Scientist: The site on this archaeal UspA domain-containing protein combines a strand's backbone, greasy side chains and charged helix residues. How does a small binder satisfy all three?

The target sequence is: MRNNSSTEKDKSEFVPKKIVVAFDTSLHSIHALKAAISISEKYRSEITVIHCVEYPVVNYGEVYYNWDEFYDADKRNVTKASEPLMKEARRRKVKIEIVYTEGTTSVAESLLLESKKIKPDMIVMGSRGLGGFKSLLLGSVSNAVVTHSTVPVLIIK

The starting 66-residue minibinder is: MIPFSLFFRFSKDDRQRPAFQEIVRDLAREAGLPHVEFDPDPRVAKPDGDDPLVALRARAFNDDER

The two are predicted to dock like this:
Amino acid sequence: MRNNSSTEKDKSEFVPKKIVVAFDTSLHSIHALKAAISISEKYRSEITVIHCVEYPVVNYGEVYYNWDEFYDADKRNVTKASEPLMKEARRRKVKIEIVYTEGTTSVAESLLLESKKIKPDMIVMGSRGLGGFKSLLLGSVSNAVVTHSTVPVLIIK
Amino acid sequence: MIPFSLFFRFSKDDRQRPAFQEIVRDLAREAGLPHVEFDPDPRVAKPDGDDPLVALRARAFNDDER
């Protein structure tokens, strides 16, 4: 008769197959990526790391007409900062890739739009909190992502 | 990686909550913390409209802190 095509009887048993990690090189985003790698190893998930490259704020003087150079430098910094964890993920046989998006609007909006293209089962990101001790405040990006995400969001401190 | 915060938009299937809690327990166990308690986190702003947001804070600890 009908084949058990997904081998599961339905989708009420949540298994994270696709995980998005928002990454900006901060300590909390590094912790978030580490957590996502551990989850993915257990559940055989695929990880997409999203980094939003922001335009520098135009202040005084017209110094930023070299967007391509700024963009490339930012990508190199992110690649270098993520490399230890990308190597760890490969060693643990976790499928992982990095995607870059441009923050021509808010960073949170750019992350959410890129995430919607990926259709993840969950988003993992850092809190971006300062003091950390009893700080339970979310940074502005993580708060906006939690507020507007249509999928579960796991915040790592 | 001791303190976790789990936030999820609880759209229409309560059965997803235990799965997310188990993921958090697995992360805590990997960090050597065998016990996890989940509490509501009242500091998370609710989303617009009628969609429920379930925000839980996880407290992970070892036997010495029971």

Colleague: Every structure and binding effect here is computed, not measured. The binder's first strand pairs with the target strand around V153 and I155, while its helix lies across target F14, I39 and K42.

Scientist: Binder E22, in that helix, grazes target Y43. Will E22Y let the binder engage the target more strongly?

Colleague: No, far less strongly, by prediction. The variant has no reliable placement, and the loss of so light a contact doesn't explain that.

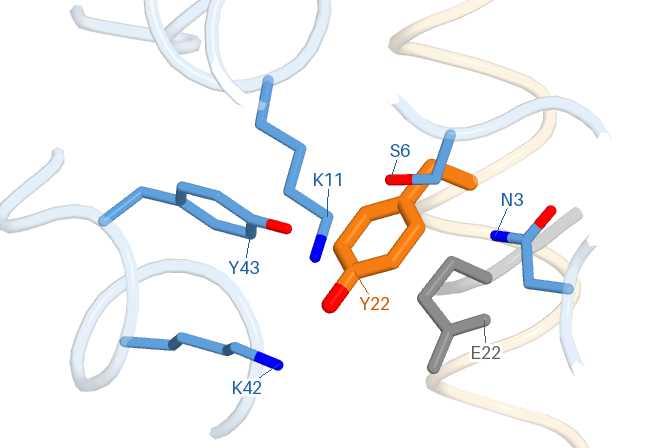
E22Y near target K42 and Y43, with the old side chain gray, the new one orange and target residues blue. Throughout, dashed lines are the polar contacts of just the one model drawn; only those that persist from model to model count as bonds in the text.

Scientist: Binder F7, on the first strand, packs against target L138, V146 and I155 and pairs with V153's backbone. Helix residue L27 touches target A35 and I39. Is binding worse or better with F7Y and L27F?

Colleague: Predicted to be worse, with no dependable pose. Phenylalanine may be too bulky at 27, but the mutations aren't separated.

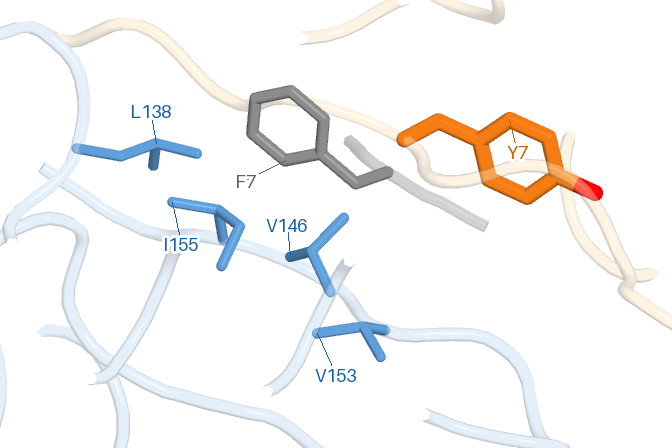
F7Y beside target L138, V146, V153 and I155.

Scientist: What verdict would you give F7Y with Q16M and R57P? Binder Q16, in the helix, brushes target F14, and R57, on the fourth strand, has no lasting contact.

Colleague: Very favourable; predicted binding rises sharply, and this becomes the current lead. M16 packs against target F14 and P57 against F133, plausibly because nonpolar side chains suit those rings. The pose shifts: Y7 keeps its contacts except L138, and binder F20 leaves target M122. No single mutation can claim the gain.

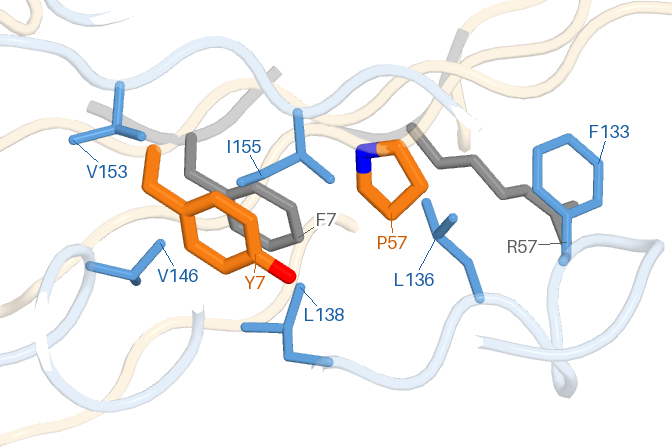
F7Y and R57P with target F133, L136, L138, V146, V153 and I155.

Scientist: Binder S5 and Y7 make backbone hydrogen bonds to target I155 and V153, while loop residue P47 has no steady contact. Which binds more tightly, the S5Q, Y7F, P47E variant or the current lead?

Colleague: The current lead, by a wide predicted margin. Q5 only skims target L136, I155 and K157, F7 touches L138 and I155, and E47 finds no partner. Both backbone bonds disappear, so weaker strand pairing is a likely cause.

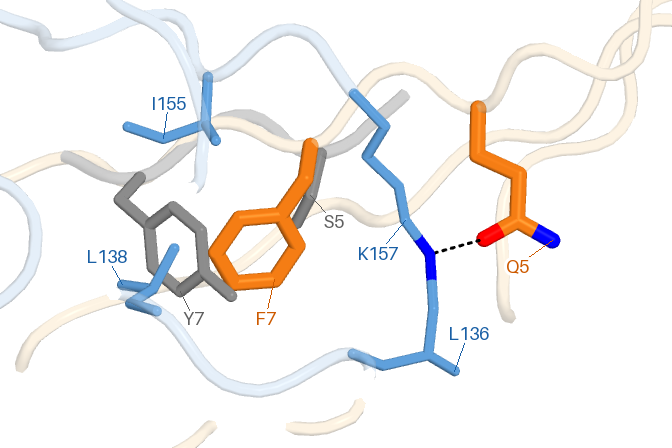
Y7F and S5Q near target L136, L138, I155 and K157, with the old binder overlaid on the new pose.

Scientist: Will K12E, V24Q and L27F strengthen engagement? Of the binder's loop K12 and helix V24 and L27, only L27 steadily touches the target, at A35 and I39.

Colleague: No, the modelled binding is much weaker and the pose uncertain. L27F again accompanies a loss, which hints at crowding, though a polar residue at 24 could also unsettle the fold.

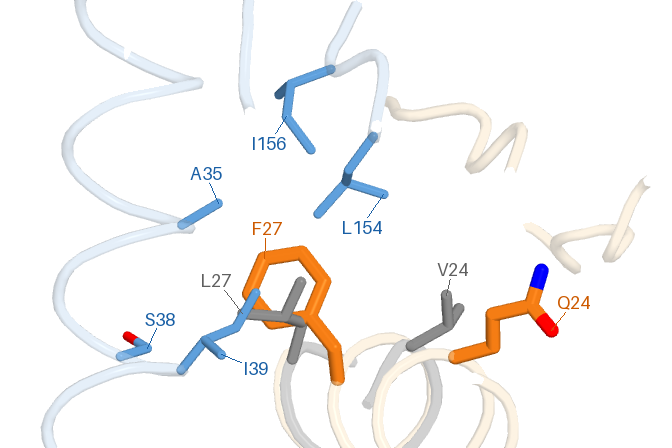
L27F and V24Q near target A35, S38, I39, L154 and I156.

Scientist: Binder E37, on the second strand, just reaches target F133. Is binding worse or better with E37F?

Colleague: Much worse in the prediction, with no convincing pose. A neighbouring ring evidently doesn't guarantee useful stacking, and the contacts leave the cause open.

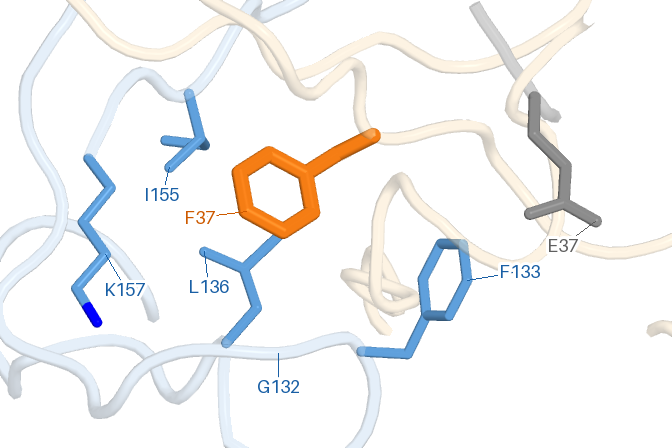
E37F near target G132, F133 and L136, overlaid on the earlier pose.

Scientist: Binder F4, on the first strand, rests against target I156. Your verdict on F4M?

Colleague: Strongly unfavourable; expected binding falls and no pose is secure. Flexible methionine may support this strand less well than a rigid ring.

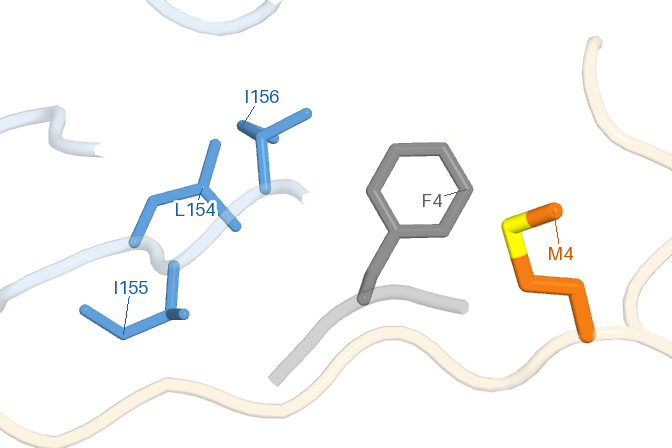
F4M beside target L154, I155 and I156, overlaid on the earlier pose.

Scientist: In the binder helix, E22 lightly touches target K42 and Y43, while V24 has no steady contact. How does a variant with E22V and V24I compare with the current lead?

Colleague: The current lead is predicted to bind far more tightly, and the variant can't be placed reliably. Both replacements of E22 remove a negative charge near target K42, which may matter, although V24I confounds this one.

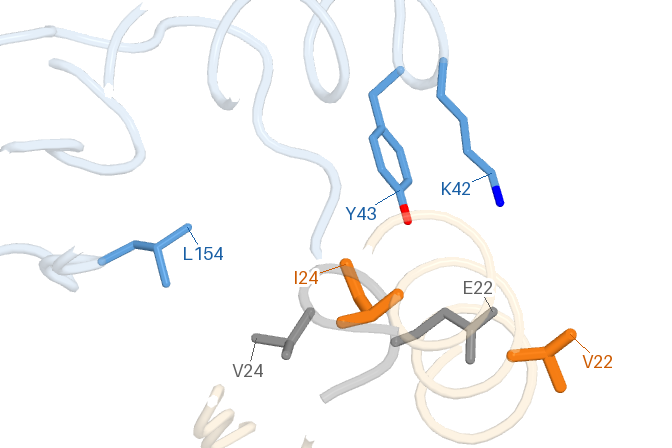
E22V and V24I near target K42, Y43 and L154, overlaid on the earlier pose.

Scientist: Binder R9, on the first strand, hydrogen-bonds to the backbone of target T147. Will R9Y make engagement stronger?

Colleague: No, far weaker as modelled. The pose moves, and Y9 merely brushes target P152 and V153. Arginine's long, hydrogen-donating side chain probably supplies an anchor that tyrosine doesn't reproduce.

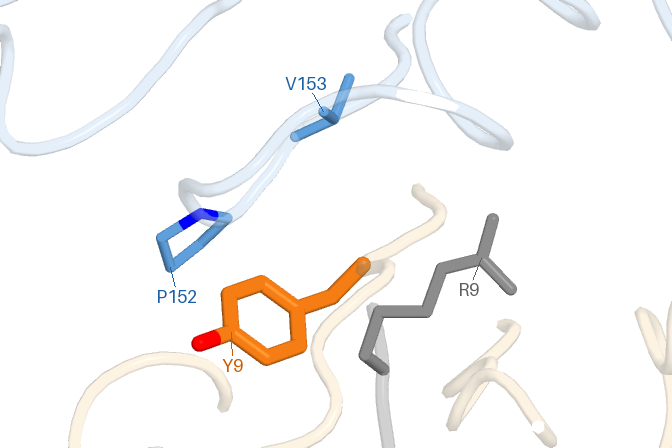
R9Y near target P152 and V153, with the old binder overlaid on the new pose.

Scientist: Binder P3, early in that strand, lies against target K157. Worse or better with P3E?

Colleague: Better, by prediction, and it joins the current lead. E3 keeps the packing and adds a backbone hydrogen bond to K157. Proline lacks an amide hydrogen, so replacing it probably lets the strand pairing extend. No salt bridge appears, despite the opposite charges.

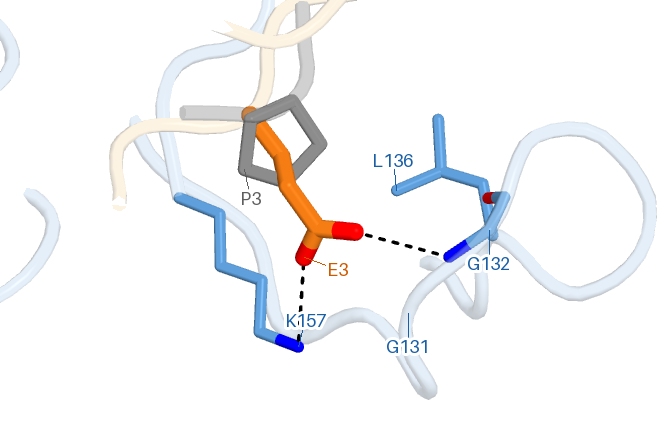
P3E with target G131, G132, L136 and K157.

Scientist: What's the verdict on S5R, L53N and R59K? Binder S5 pairs with target I155. On the fourth strand, L53 grazes target V146 and T147, and R59 has no steady partner.

Colleague: Very unfavourable; computed binding drops. R5 keeps the pairing and touches target L137, but puts positive charge near K157, a possible repulsion. N53 and K59 hold no contacts. The pose shifts, binder R9 loses its bond to T147, and binder F20 trades target L154 for other neighbours.

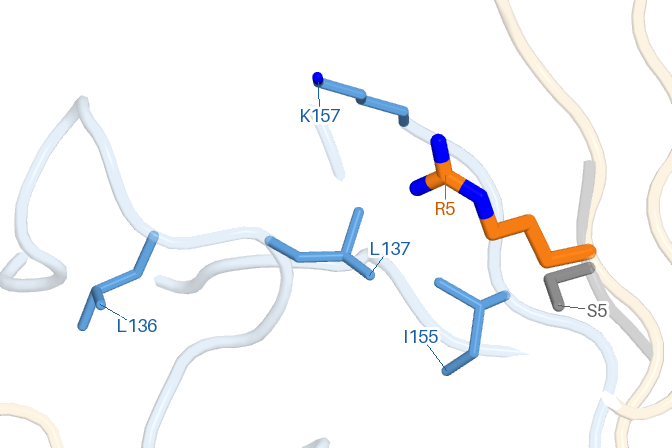
S5R beside target L136, L137, I155 and K157.

Scientist: Binder F38, on the second strand, makes no sustained target contact. Which binds more tightly, the F38Y variant or the current lead?

Colleague: The current lead, by far, in the prediction. The variant has no trustworthy pose. Target contacts offer no explanation; perhaps the hydroxyl disturbs the binder's own packing.

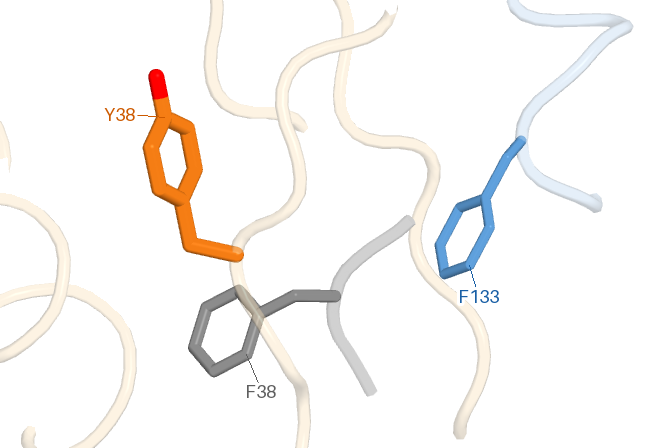
F38Y with target F133, overlaid on the earlier pose.

Scientist: Binder S5 still pairs with target I155, and helix residue D26 packs and forms a salt bridge with target K42. Will S5Q and D26L strengthen engagement?

Colleague: Yes, predicted binding is stronger, and both enter the current lead. Q5 keeps the pairing, packs against target K157 and hydrogen-bonds to the backbones of F133 and S135. Its neutral amide seems suited to reaching that loop. L26 gives up the salt bridge but still lies against K42. Binder E3 and D39 also gain contacts with target F133 and K134, respectively. Credit can't be divided, and S5Q's earlier showing suggests that context matters.

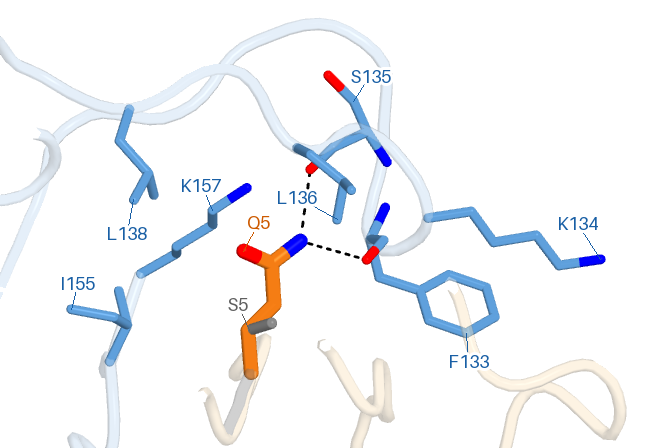
S5Q with target F133, K134, S135, I155 and K157.

Scientist: Binder K46, on the third strand, touches target T147. Worse or better with K46M?

Colleague: Neither; predicted binding is about unchanged, so K46 stays. M46 loses the contact and binder L53 leaves target V146, while binder R43 gains a hydrogen bond to target K134's backbone. These changes may offset each other.

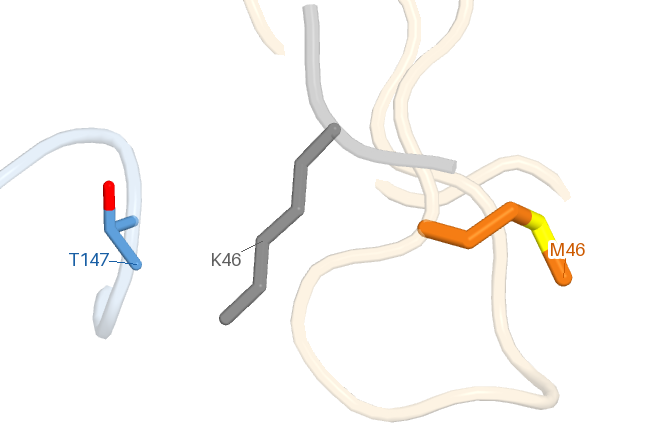
K46M beside target T147.

Scientist: Binder helix residue R15 packs against target S12 and hydrogen-bonds to its backbone. Loop residue P42 has no steady contact. Your verdict on R15L with P42V?

Colleague: Neutral; expected binding is flat, and neither is kept. L15 spreads over target S12, E13 and F14, while V42 finds no partner. The extra packing may balance the lost hydrogen bonds, which include binder Q5's to target F133.

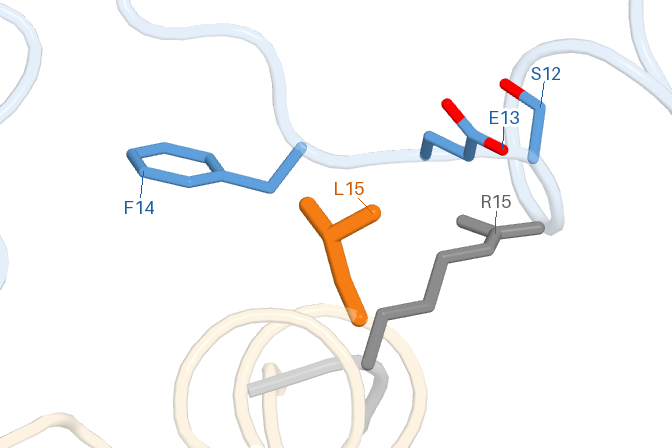
R15L beside target S12, E13 and F14.

Scientist: Binder Y7 now packs against target L138, V146 and I155 and pairs with V153. Which binds more tightly, the Y7G variant or the current lead?

Colleague: The current lead, as modelled. G7 keeps the backbone bond but has no side chain to cover that nonpolar patch, probably the main cost. Binder E3 and Q5 also lose their hold on the target's F133 loop.

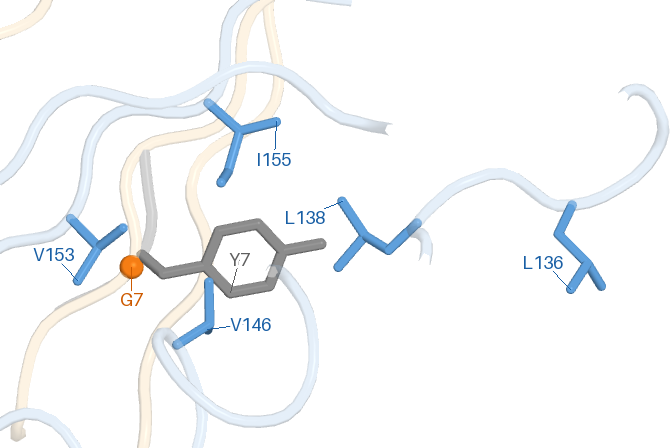
Y7G with target L136, L138, V146, V153 and I155.

Scientist: On the first strand, binder I2 skims target I156 and K157, and F4 packs against I156. Will I2D with F4M strengthen engagement?

Colleague: No, it is predicted to be far weaker. D2 only brushes K157. M4 still touches I156, but binder E3 and Q5 lose their loop contacts. As with F4M alone, the ring may be needed to steady the strand, though I2D could contribute.

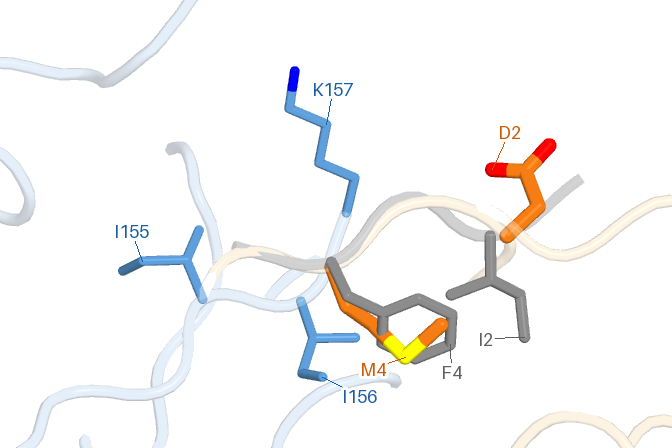
F4M and I2D beside target I155, I156 and K157.

Scientist: Binder L6 and helix residue F20 both touch target L154, and Y7 covers target L138, V146 and I155. Worse or better with L6I, Y7D and F20R?

Colleague: Much worse, by prediction. I6 retains L154, D7 keeps only V146 and the backbone bond to V153, and R20 loses contact. The pose shifts, and binder E3 and Q5 release the loop. Putting charges against nonpolar surfaces is the likely problem.

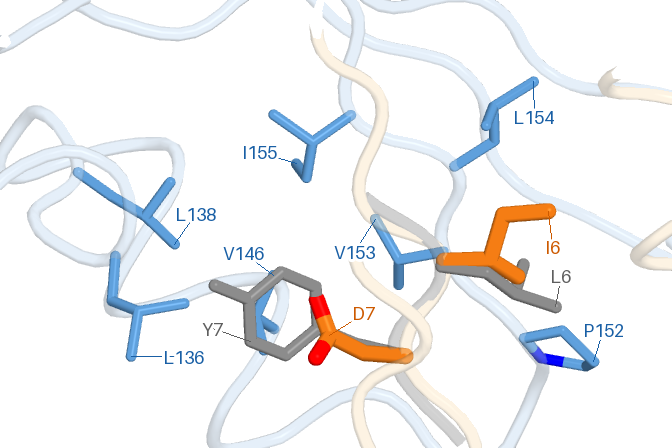
Y7D and L6I with target L138, V146, V153, L154 and I155.

Scientist: Which design is best overall?

Colleague: The one carrying P3E, S5Q, F7Y, Q16M, D26L and R57P. It is predicted to bind far better than the start, with a confidently modelled interface.

Its sequence is: MIEFQLYFRFSKDDRMRPAFQEIVRLLAREAGLPHVEFDPDPRVAKPDGDDPLVALPARAFNDDER

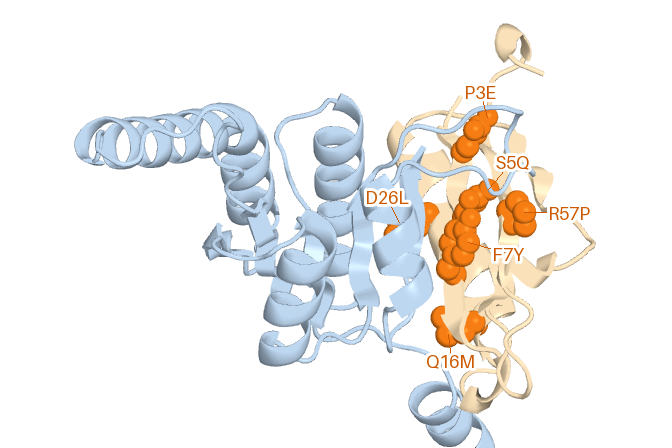
The final complex, with the target pale blue, the binder pale orange and side chains that differ from the start as orange spheres.

Scientist: So what does this target want from a binder?

Colleague: The predictions favour a strand whose positions 3, 5 and 7 pair with target K157, I155 and V153. They favour glutamate over proline at 3, phenylalanine at 4 against I156, an aromatic ring at 7 over L138 and V146, and arginine at 9 for T147's backbone. In the right setting, glutamine at 5 reaches the F133 loop.

Around that strand, the favoured design places nonpolar binder residues on nonpolar target ones: M16 on F14, L6 and F20 on L154, I23 and L27 on I39, and P57 on F133. Binder E22 and E30 form salt bridges with target K42 and R92. Positions 15 and 46 look more tolerant.

The predictions argue against methionine at 4, glycine at 7, and changes such as E22Y, E37F and F38Y, even though those positions initially have little or no target contact. Less certainly, since other mutations accompany them, they suggest avoiding positive charge at 5, charge at 7 or 20, and extra bulk at 27.